The target is a STAS domain-containing protein from Ferrovibrio, possibly a single domain of it: MEPFTVTKTDDATQLGLVASMDLRAAEPLLHSLHEMMAQGGKVVIDASPVERLSTPCVQILLSAAQHMEQHGIPFVVKSPSDAFVSAFDDLGLFSFLMKWPVQT

The starting design is a 90-residue minibinder: LAEKLKEEFKEKAKNYEDAADFIIELIKEVEEHHEDPDSVMIIFVLLIGENMSSEELEEFIELFEEKVDDDYSEAAEEFLEMLLINLEFL

A model of the two together, with the target as the first chain:
């Protein structure tokens, strides 16, 4: 059961995150990203609605981005909210976030 | 910090057992100083994923699981869970 909005275009799949990316969101996030990676097209993460991003969700996003980079799959974060950015900064992982292409 | 940890890991981890011992000791040291080990654990998960195949990671996870059984800590169990999640992407 996925609470996220998935929008497909010819060359990309967009995953719309939710306001509360807490511990319960981790398993659905992992599942959604795994399915999107199997499709092999560009992955876009819409982080605009995020008000809370839990540590497991941060780890999952970083692991997915690493895998996609290794396989040449474009991984883009769209319109990251202040809370999204702060979650990475609070963990000392802001430099990893800086490596991602960002769309507004 | 990530660059410093990567250098120390390479210097001290000659094999998977040394790598597991290094990570466990660092987690304990971070907790001893009343700090949150989450950032350190995530850095090592990413470093491992950068340097190991899925087969190598499975072998490392088995070794790490044995060490958690011998000297249980909640943080080490959390790290094991992070490794299992990372394996799903490899």
């Amino acid at each position: 059961m996925e609470p996220f909005t998935v929008t497909k275009t010819d060359d990309a799949t967009q995953l719309g995150l939710v306001a509360s990316m807490d511990l319960r969101a981790a398993e659905p996030l992992l599942h959604s990203l795994h399915e999107m990676m199997a499709q092999g097209g560009k992955v876009v993460i819409d982080a605009s609605p995020v008000e809370r991003l839990s540590t497991p969700c941060v780890q999952i996003l970083l692991s997915a981005a690493q895998h996609m980079e290794q396989h040449g799959i474009p991984f883009v974060v769209k319109s990251p909210s202040d809370a999204f950015v702060s979650a990475f900064d609070d963990l000392g992982l802001f430099s990893f976030l800086m490596k991602w292409p960002v769309q507004t | 910090l990530a660059e410093k940890l990567k250098e120390e890991f390479k210097e001290k981890a000659k094999n998977y057992e040394d790598a597991a011992d290094f990570i466990i000791e660092l987690i304990k040291e971070v907790e001893e100083h009343h700090e949150d080990p989450d950032s350190v654990m995530i850095i090592f998960v990413l470093l491992i994923g950068e340097n190991m195949s899925s087969e190598e990671l499975e072998e490392f996870i088995e070794l790490f699981e044995e060490k958690v059984d011998d000297d249980y800590s909640e943080a080490a169990e959390e790290f094991l869970e992070m490794l299992l999640i990372n394996l799903e992407f490899l």

The site is a helical surface of the target with two hydrophobic patches, one around Leu30, Met37, Ile60 and Ala64, the other around Leu62, Leu93 and Phe96. The target's polar Gln59, Ser63, Gln66, His67 and Gln70 run along the helix that the patches share. The binder meets the first patch with helix 5, chiefly through Phe89, and the second with Ile42, Ile43 and Leu46 of helix 3. All structures and effects on binding described here are predictions, not measurements, and may be mistaken.

The first mutant, I43L with M82F, scores below the starting design. In helix 3, Leu43 rests on target Phe96, where isoleucine rests on Leu93. In helix 5, Phe82 keeps methionine's contact with target Gln59 and also reaches Thr55. Further contacts appear elsewhere, so the interface offers no clear reason for the decline.

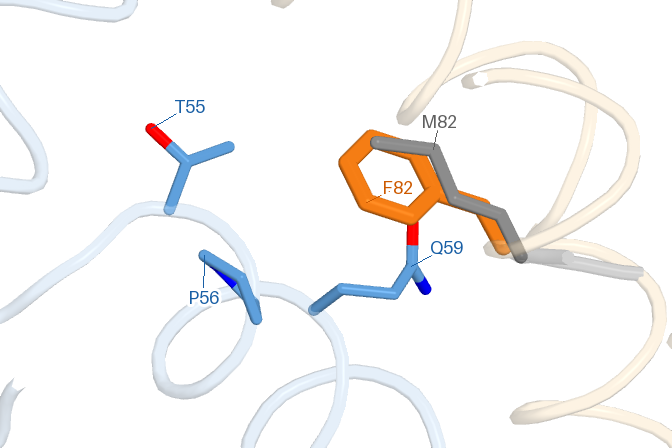
M82F beside target Thr55 and Gln59, with the old side chain in gray, the new one in orange and target residues in blue. Only one of the repeated predictions is pictured each time, with dashes for its possible hydrogen bonds; the text counts only contacts that most of the models share.

G49N with E50Y, both in helix 3, also underperforms the start in silico. The backbone hydrogen bond from Gly49 to target Gln70 gives way to an asparagine that bonds to and leans on target Gln66. Position 50 only grazes these glutamines as either residue. The new bond may be a poor exchange for the old, though the tyrosine could share the blame.

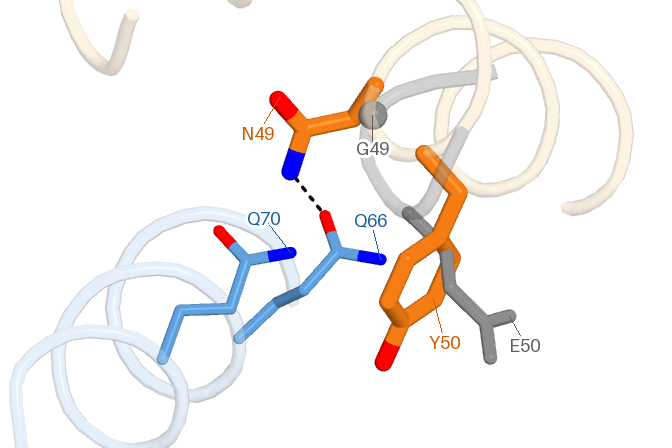
G49N and E50Y with target Gln66 and Gln70.

A2P with F89L is favored by the calculation over the start, and both mutations are carried forward. Pro2, in the binder's opening loop, gives up alanine's contact with target Phe96. Leu89 still sits against target Leu30, Met37, Ser63 and Ala64, but lacks the ring's packing with Ile60 and His67. Meanwhile, binder Leu46 settles against target Gln66. A smaller hydrophobic residue may let the helices seat differently, but its effect cannot be separated from the proline's.

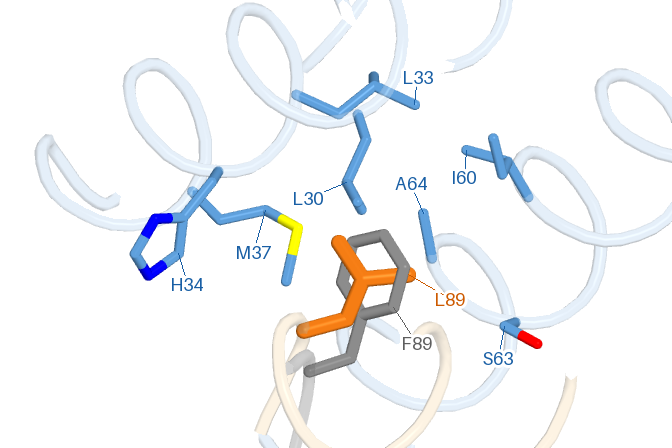
F89L among target Leu30, Met37, Ile60, Ser63 and Ala64.

Adding I85S and N86H in helix 5 gives a mutant that scores above the best design so far and replaces it. Ser85 stays on target Leu30 while leaving Gln59. His86 preserves asparagine's hydrogen bond to target Ser63 and adds packing there. Binder Leu89 loses its backbone bond to target His67 but now reaches Leu33 and His34, which suggests that the pair helps it fit into the hydrophobic patch.

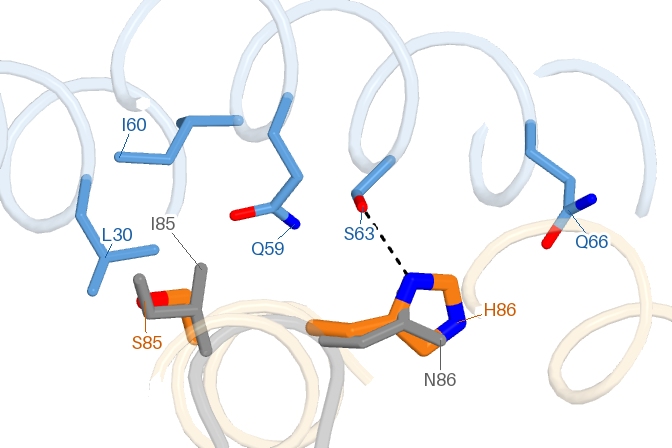
I85S and N86H near target Leu30, Gln59 and Ser63.

I43W with G49L scores far below this new best design. Beforehand, Ile43 lies against target Leu93 and Phe96, and the Gly49 backbone bonds to target Gln70. The mutant cannot be placed reliably on the target, so its contacts are unknown. Extra bulk at two points on helix 3 plausibly prevents a close approach.

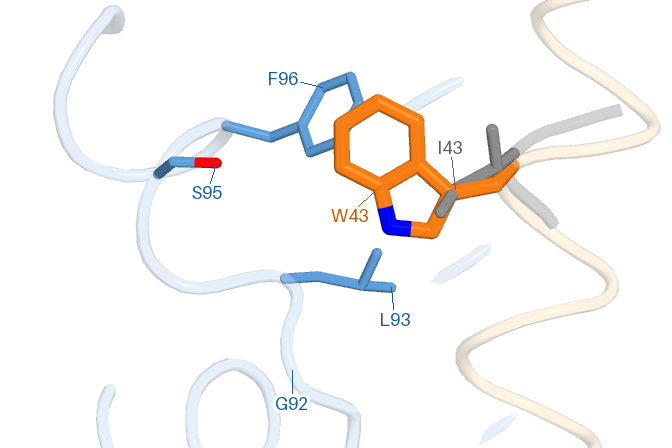
I43W laid onto the earlier design's pose, near target Leu93 and Phe96.

The calculation strongly disfavors E88L with L89Q, and no dependable binding arrangement emerges. Glu88 ordinarily touches only target Leu30, whereas Leu89 nestles among Leu30, Leu33, Met37 and their neighbors. Putting a polar amide in that greasy setting is a likely cost, and a leucine one position earlier does not rescue the mutant.

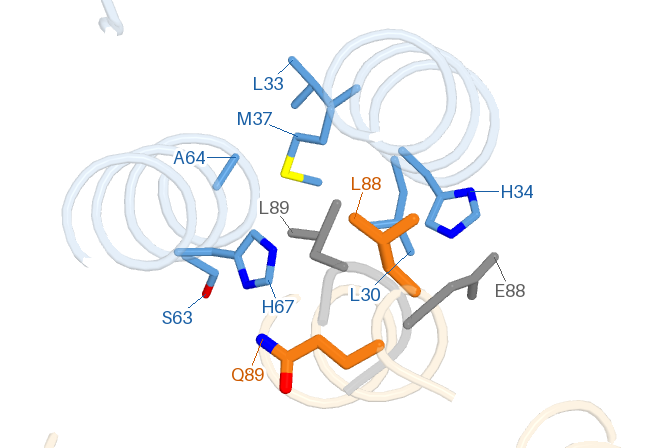
E88L and L89Q with target Leu30, Leu33, Met37 and Ala64.

L46F with E88K scores about level with the best design so far and is not kept. Phe46 reproduces leucine's packing with target Leu62, Gln66 and Phe96, along with the backbone bond to Gln66, although binder Ile43 loses touch with target Phe96. Lys88 lies on target Leu30 as glutamate does. Position 46 appears to have room for a ring, and the sign of the charge at 88 seems to matter little.

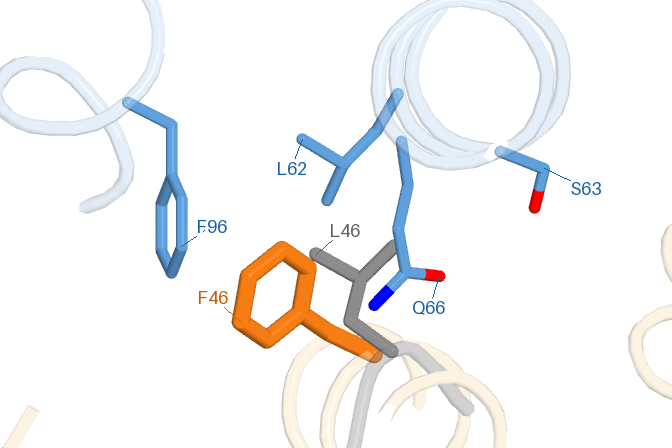
L46F against target Leu62, Gln66 and Phe96.

G49Q with E88G underperforms by a wide margin in silico, leaving the binder's placement uncertain. One mutation adds a long side chain where the helix 3 backbone bonds to target Gln70. The other removes the side chain that covers target Leu30 and puts a flexible glycine into helix 5. Either crowding or a frayed helix end could be responsible.

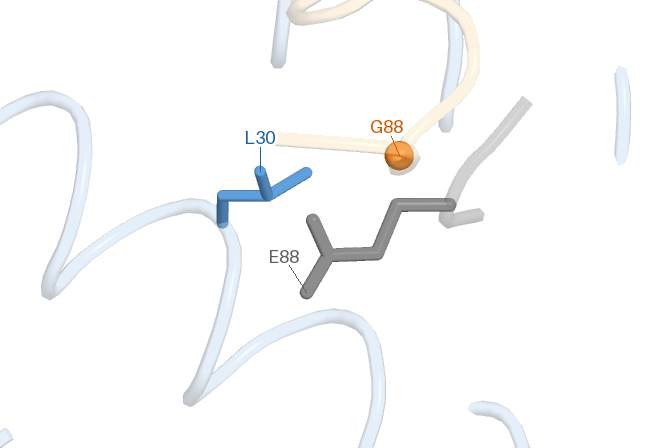
E88G beside target Leu30, overlaid on the earlier design's pose.

With D38N and L89M, the prediction is essentially unchanged, and neither mutation is retained. Asn38 in helix 3 touches target Thr55 just as aspartate does. Met89 holds on to target Leu30, Leu33, Met37 and Ala64, trading His34 and Ser63 for Ile60. A flexible hydrophobic chain of similar size seems able to stand in for leucine.

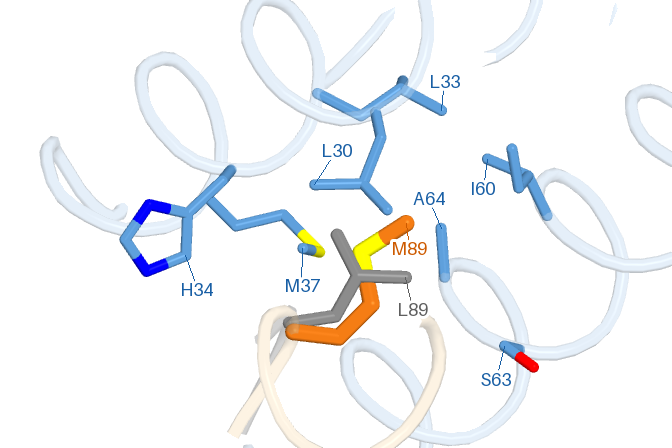
L89M among target Leu30, Leu33, Met37, Ile60 and Ala64.

The helix 5 mutant combining M82N, S85M and L89N scores far below the best design so far. It alters the residues that meet target Gln59, Leu30 and the patch around Met37, and yields no trustworthy complex. Short, polar Asn89 is a natural suspect, given the glutamine mutant, but the other mutations may contribute.

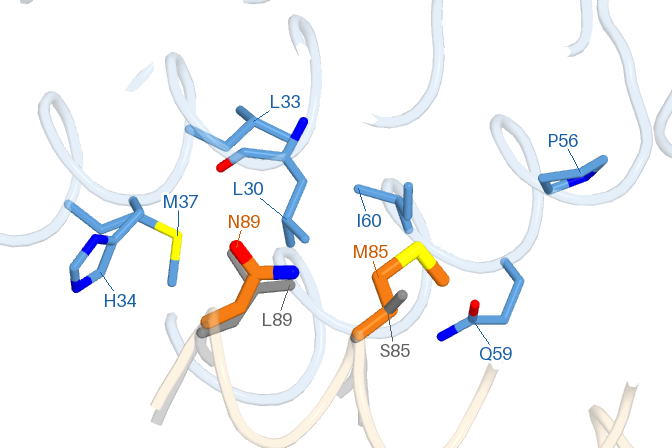
L89N and S85M laid onto the earlier design's pose, with target Leu30, Met37, Gln59 and Ile60.

Y16P, F64Y and L90Q together outperform the best design so far in silico, and all are carried forward. Binder positions 16, in helix 2, and 64, in helix 4, have no stable contact with the target before or after. At the binder's tail, Leu90 lies against target His67, while Gln90 merely brushes His67 and Gln70. The backbone of binder Leu89 also regains its hydrogen bond to target His67. A polar tail may suit this polar rim, although the other mutations could act through the binder's own fold.

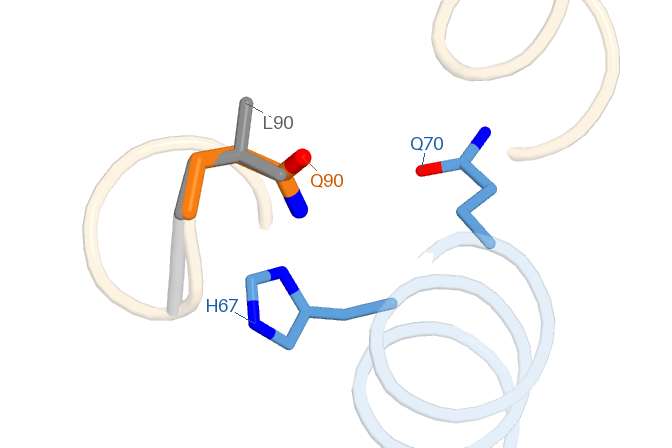
L90Q next to target His67 and Gln70.

D38E with S53T is neither favored nor disfavored against the updated design, which stays in place. Glu38 maintains the contact with target Thr55, and loop position 53 stays clear of the target as serine or threonine. Together with the asparagine mutant, this suggests that position 38 accepts a range of polar residues.

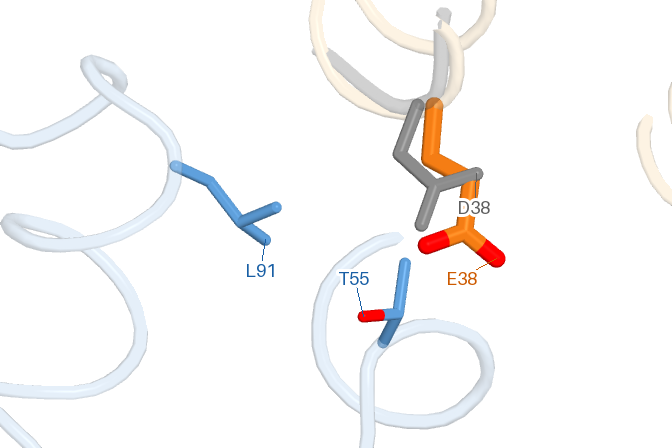
D38E near target Thr55 and Leu91.

V45A with S85A is heavily disfavored by the calculation. Val45 in helix 3 only skims target Gln59 and Ser63, and alanine loses even that. Ala85 still touches target Leu30, as serine does, but the backbone bond from binder Met82 to target Gln59 disappears. These modest changes do not fully explain so large a drop.

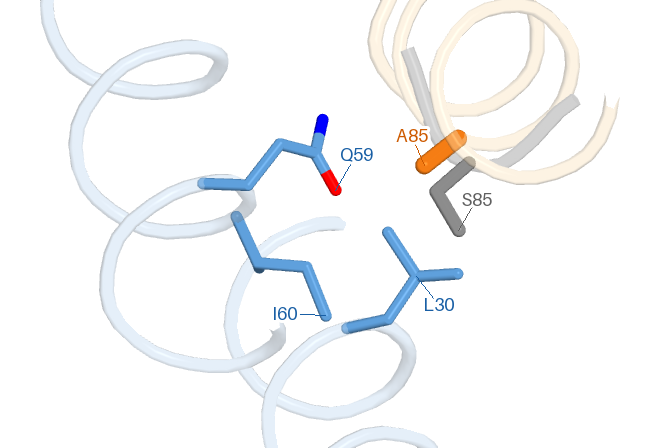
S85A with target Leu30, Gln59 and Ile60.

Pairing L46V with L89F also scores far below the best design so far. Val46 retains target Phe96 and the backbone bond to Gln66, but no longer packs against Leu62 or Gln66. Phe89 adds packing with target Ile60 and His67 while losing His34, and binder Met82 loses its bond to target Gln59. Valine may be too short for its patch, and the returning ring may shift helix 5, but neither mutation is tested alone.

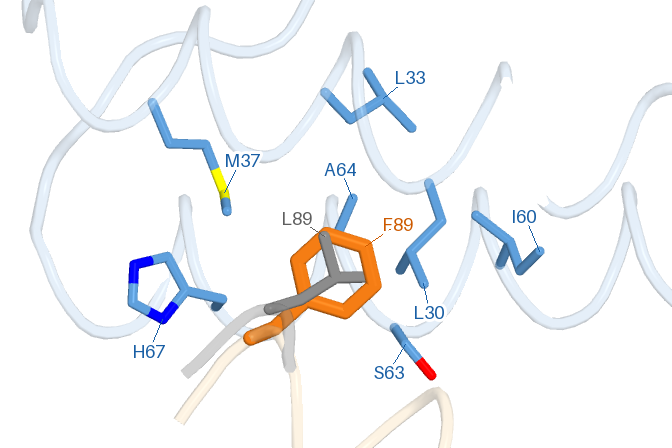
L89F among target Leu30, Met37, Ile60, Ala64 and His67.

I42L with L46M underperforms severely in silico. Leu42 touches the same target residues as isoleucine, Gln59 and Leu93. Met46 likewise keeps target Leu62, Gln66 and Phe96, but loses the backbone bond to Gln66. On helix 5, binder Ser85 and Glu88 come away from target Leu30, even as new hydrogen bonds form nearby. Side-chain shape on helix 3 may therefore influence how both helices sit.

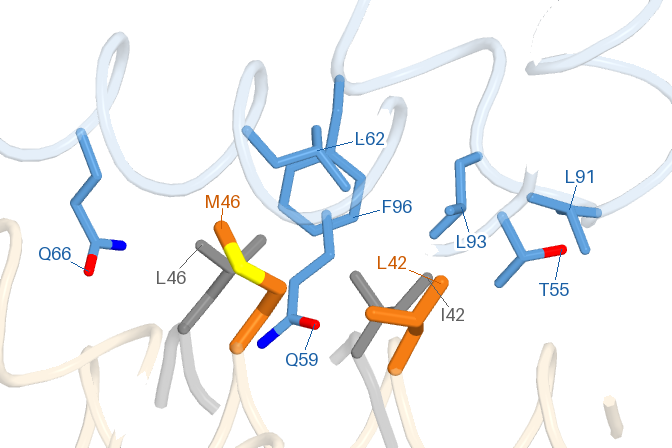
I42L and L46M facing target Gln59, Leu62, Gln66, Leu93 and Phe96.

S85M with L89A falls far below the best design so far, with no reliable model of the complex. Methionine adds bulk where serine meets target Leu30, while alanine removes most of the side chain that spans target Leu30, Leu33, Met37 and Ala64. Leaving that patch unfilled is a plausible cause, though Met85 may also interfere.

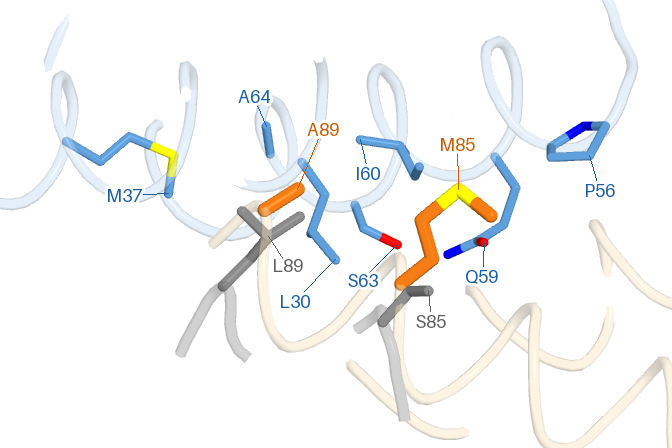
L89A and S85M overlaid on the earlier design's pose, near target Leu30, Met37, Gln59 and Ala64.

The calculation strongly disfavors I43Y with M82Q. Tyr43 loses isoleucine's contact with target Leu93 and finds no lasting replacement. Gln82 still lies against target Gln59, but without the backbone bond. Binder Leu46 also parts from target Leu62 and Gln66, as might happen if a large ring at 43 displaces helix 3.

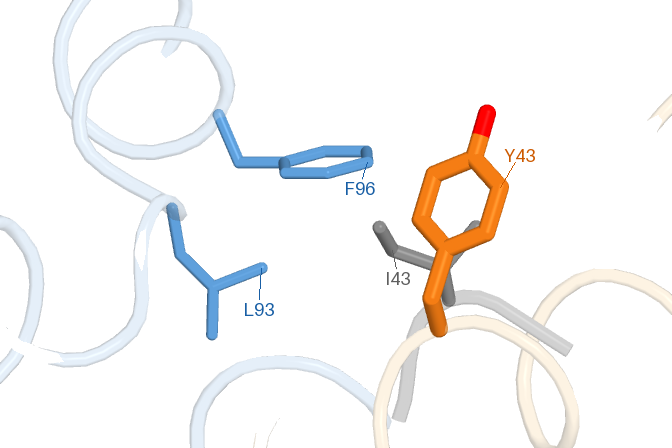
I43Y beside target Leu93 and Phe96.

M82Y with S85G scores below the best design so far. Tyr82 preserves the packing with target Gln59 but not methionine's backbone bond to it, and Gly85 scarcely reaches target Leu30, on which serine rests. The lost contacts and glycine's low helix propensity could each count against helix 5.

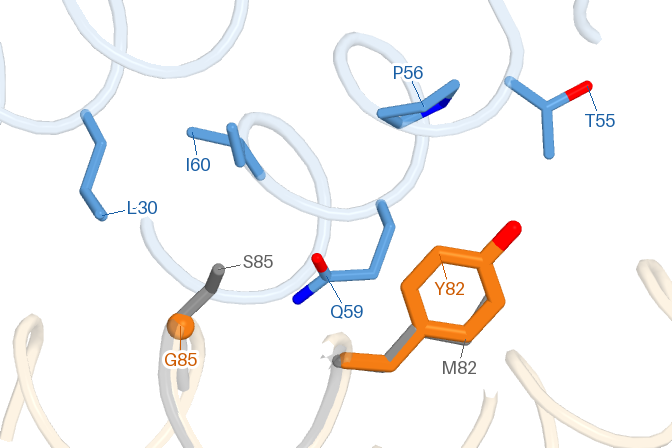
M82Y and S85G with target Leu30, Thr55 and Gln59.

L46H with Q90Y underperforms in silico. His46 keeps target Phe96 and makes an additional hydrogen bond to Gln66, but loses Leu62. Tyr90 lies against target His67, which glutamine only brushes, and binder Leu89 loses both its backbone bond to His67 and its contact with target Leu33. Histidine may be too polar for its patch, and tyrosine, like the earlier Leu90, may engage His67 at the expense of the backbone bond.

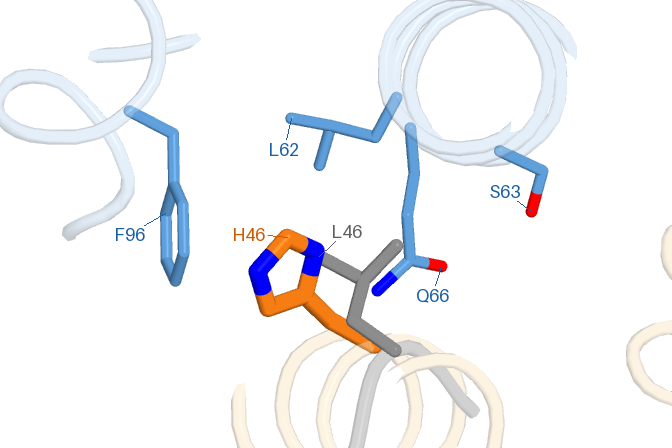
L46H against target Leu62, Gln66 and Phe96.

The best design overall carries A2P, Y16P, F64Y, I85S, N86H, F89L and L90Q. It scores far above the start, and its interface is predicted with confidence.

Its sequence is: LPEKLKEEFKEKAKNPEDAADFIIELIKEVEEHHEDPDSVMIIFVLLIGENMSSEELEEFIELYEEKVDDDYSEAAEEFLEMLLSHLELQ

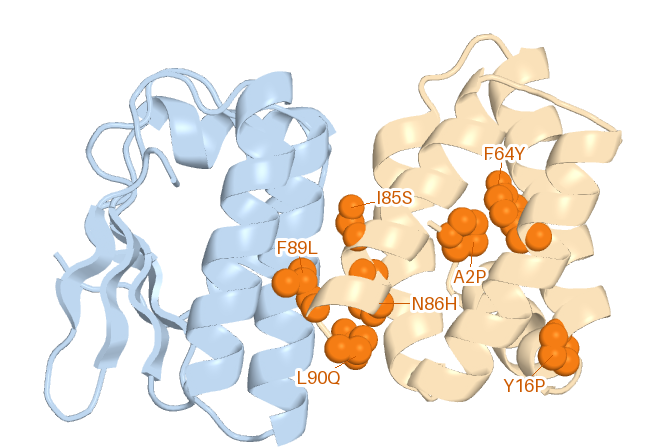
The final complex, with the target in pale blue, the binder in pale orange and side chains that differ from the start as orange spheres.

For this target, the predictions favor a binder that covers both hydrophobic patches and hydrogen bonds to the polar residues alongside them. Because every mutant combines mutations, the preferences at single positions are inferences. On helix 5, position 89 is best served by a medium-sized hydrophobic residue, leucine or methionine, against target Leu30, Leu33, Met37 and Ala64. Mutants with alanine, asparagine or glutamine there all lack a reliable complex. Binder Ser85 and His86 are favored as a pair, facing target Leu30 and Ser63, and Met82 is worth keeping for its packing and backbone bond with target Gln59.

On helix 3, the predictions favor Ile42 and Ile43 against target Leu93, and leucine or phenylalanine at 46 to reach target Leu62 and Phe96 while the backbone bonds to Gln66. Binder Val45 is best left alone, as is Gly49, whose backbone bonds to target Gln70. Aromatic residues at 43, larger residues at 49 and glycine in helix 5 appear only in disfavored mutants, and even conservative hydrophobic swaps on helix 3 can be costly. The calculation leaves more freedom at the edges, accepting several polar residues at 38, either charge at 88 and a glutamine at the tail.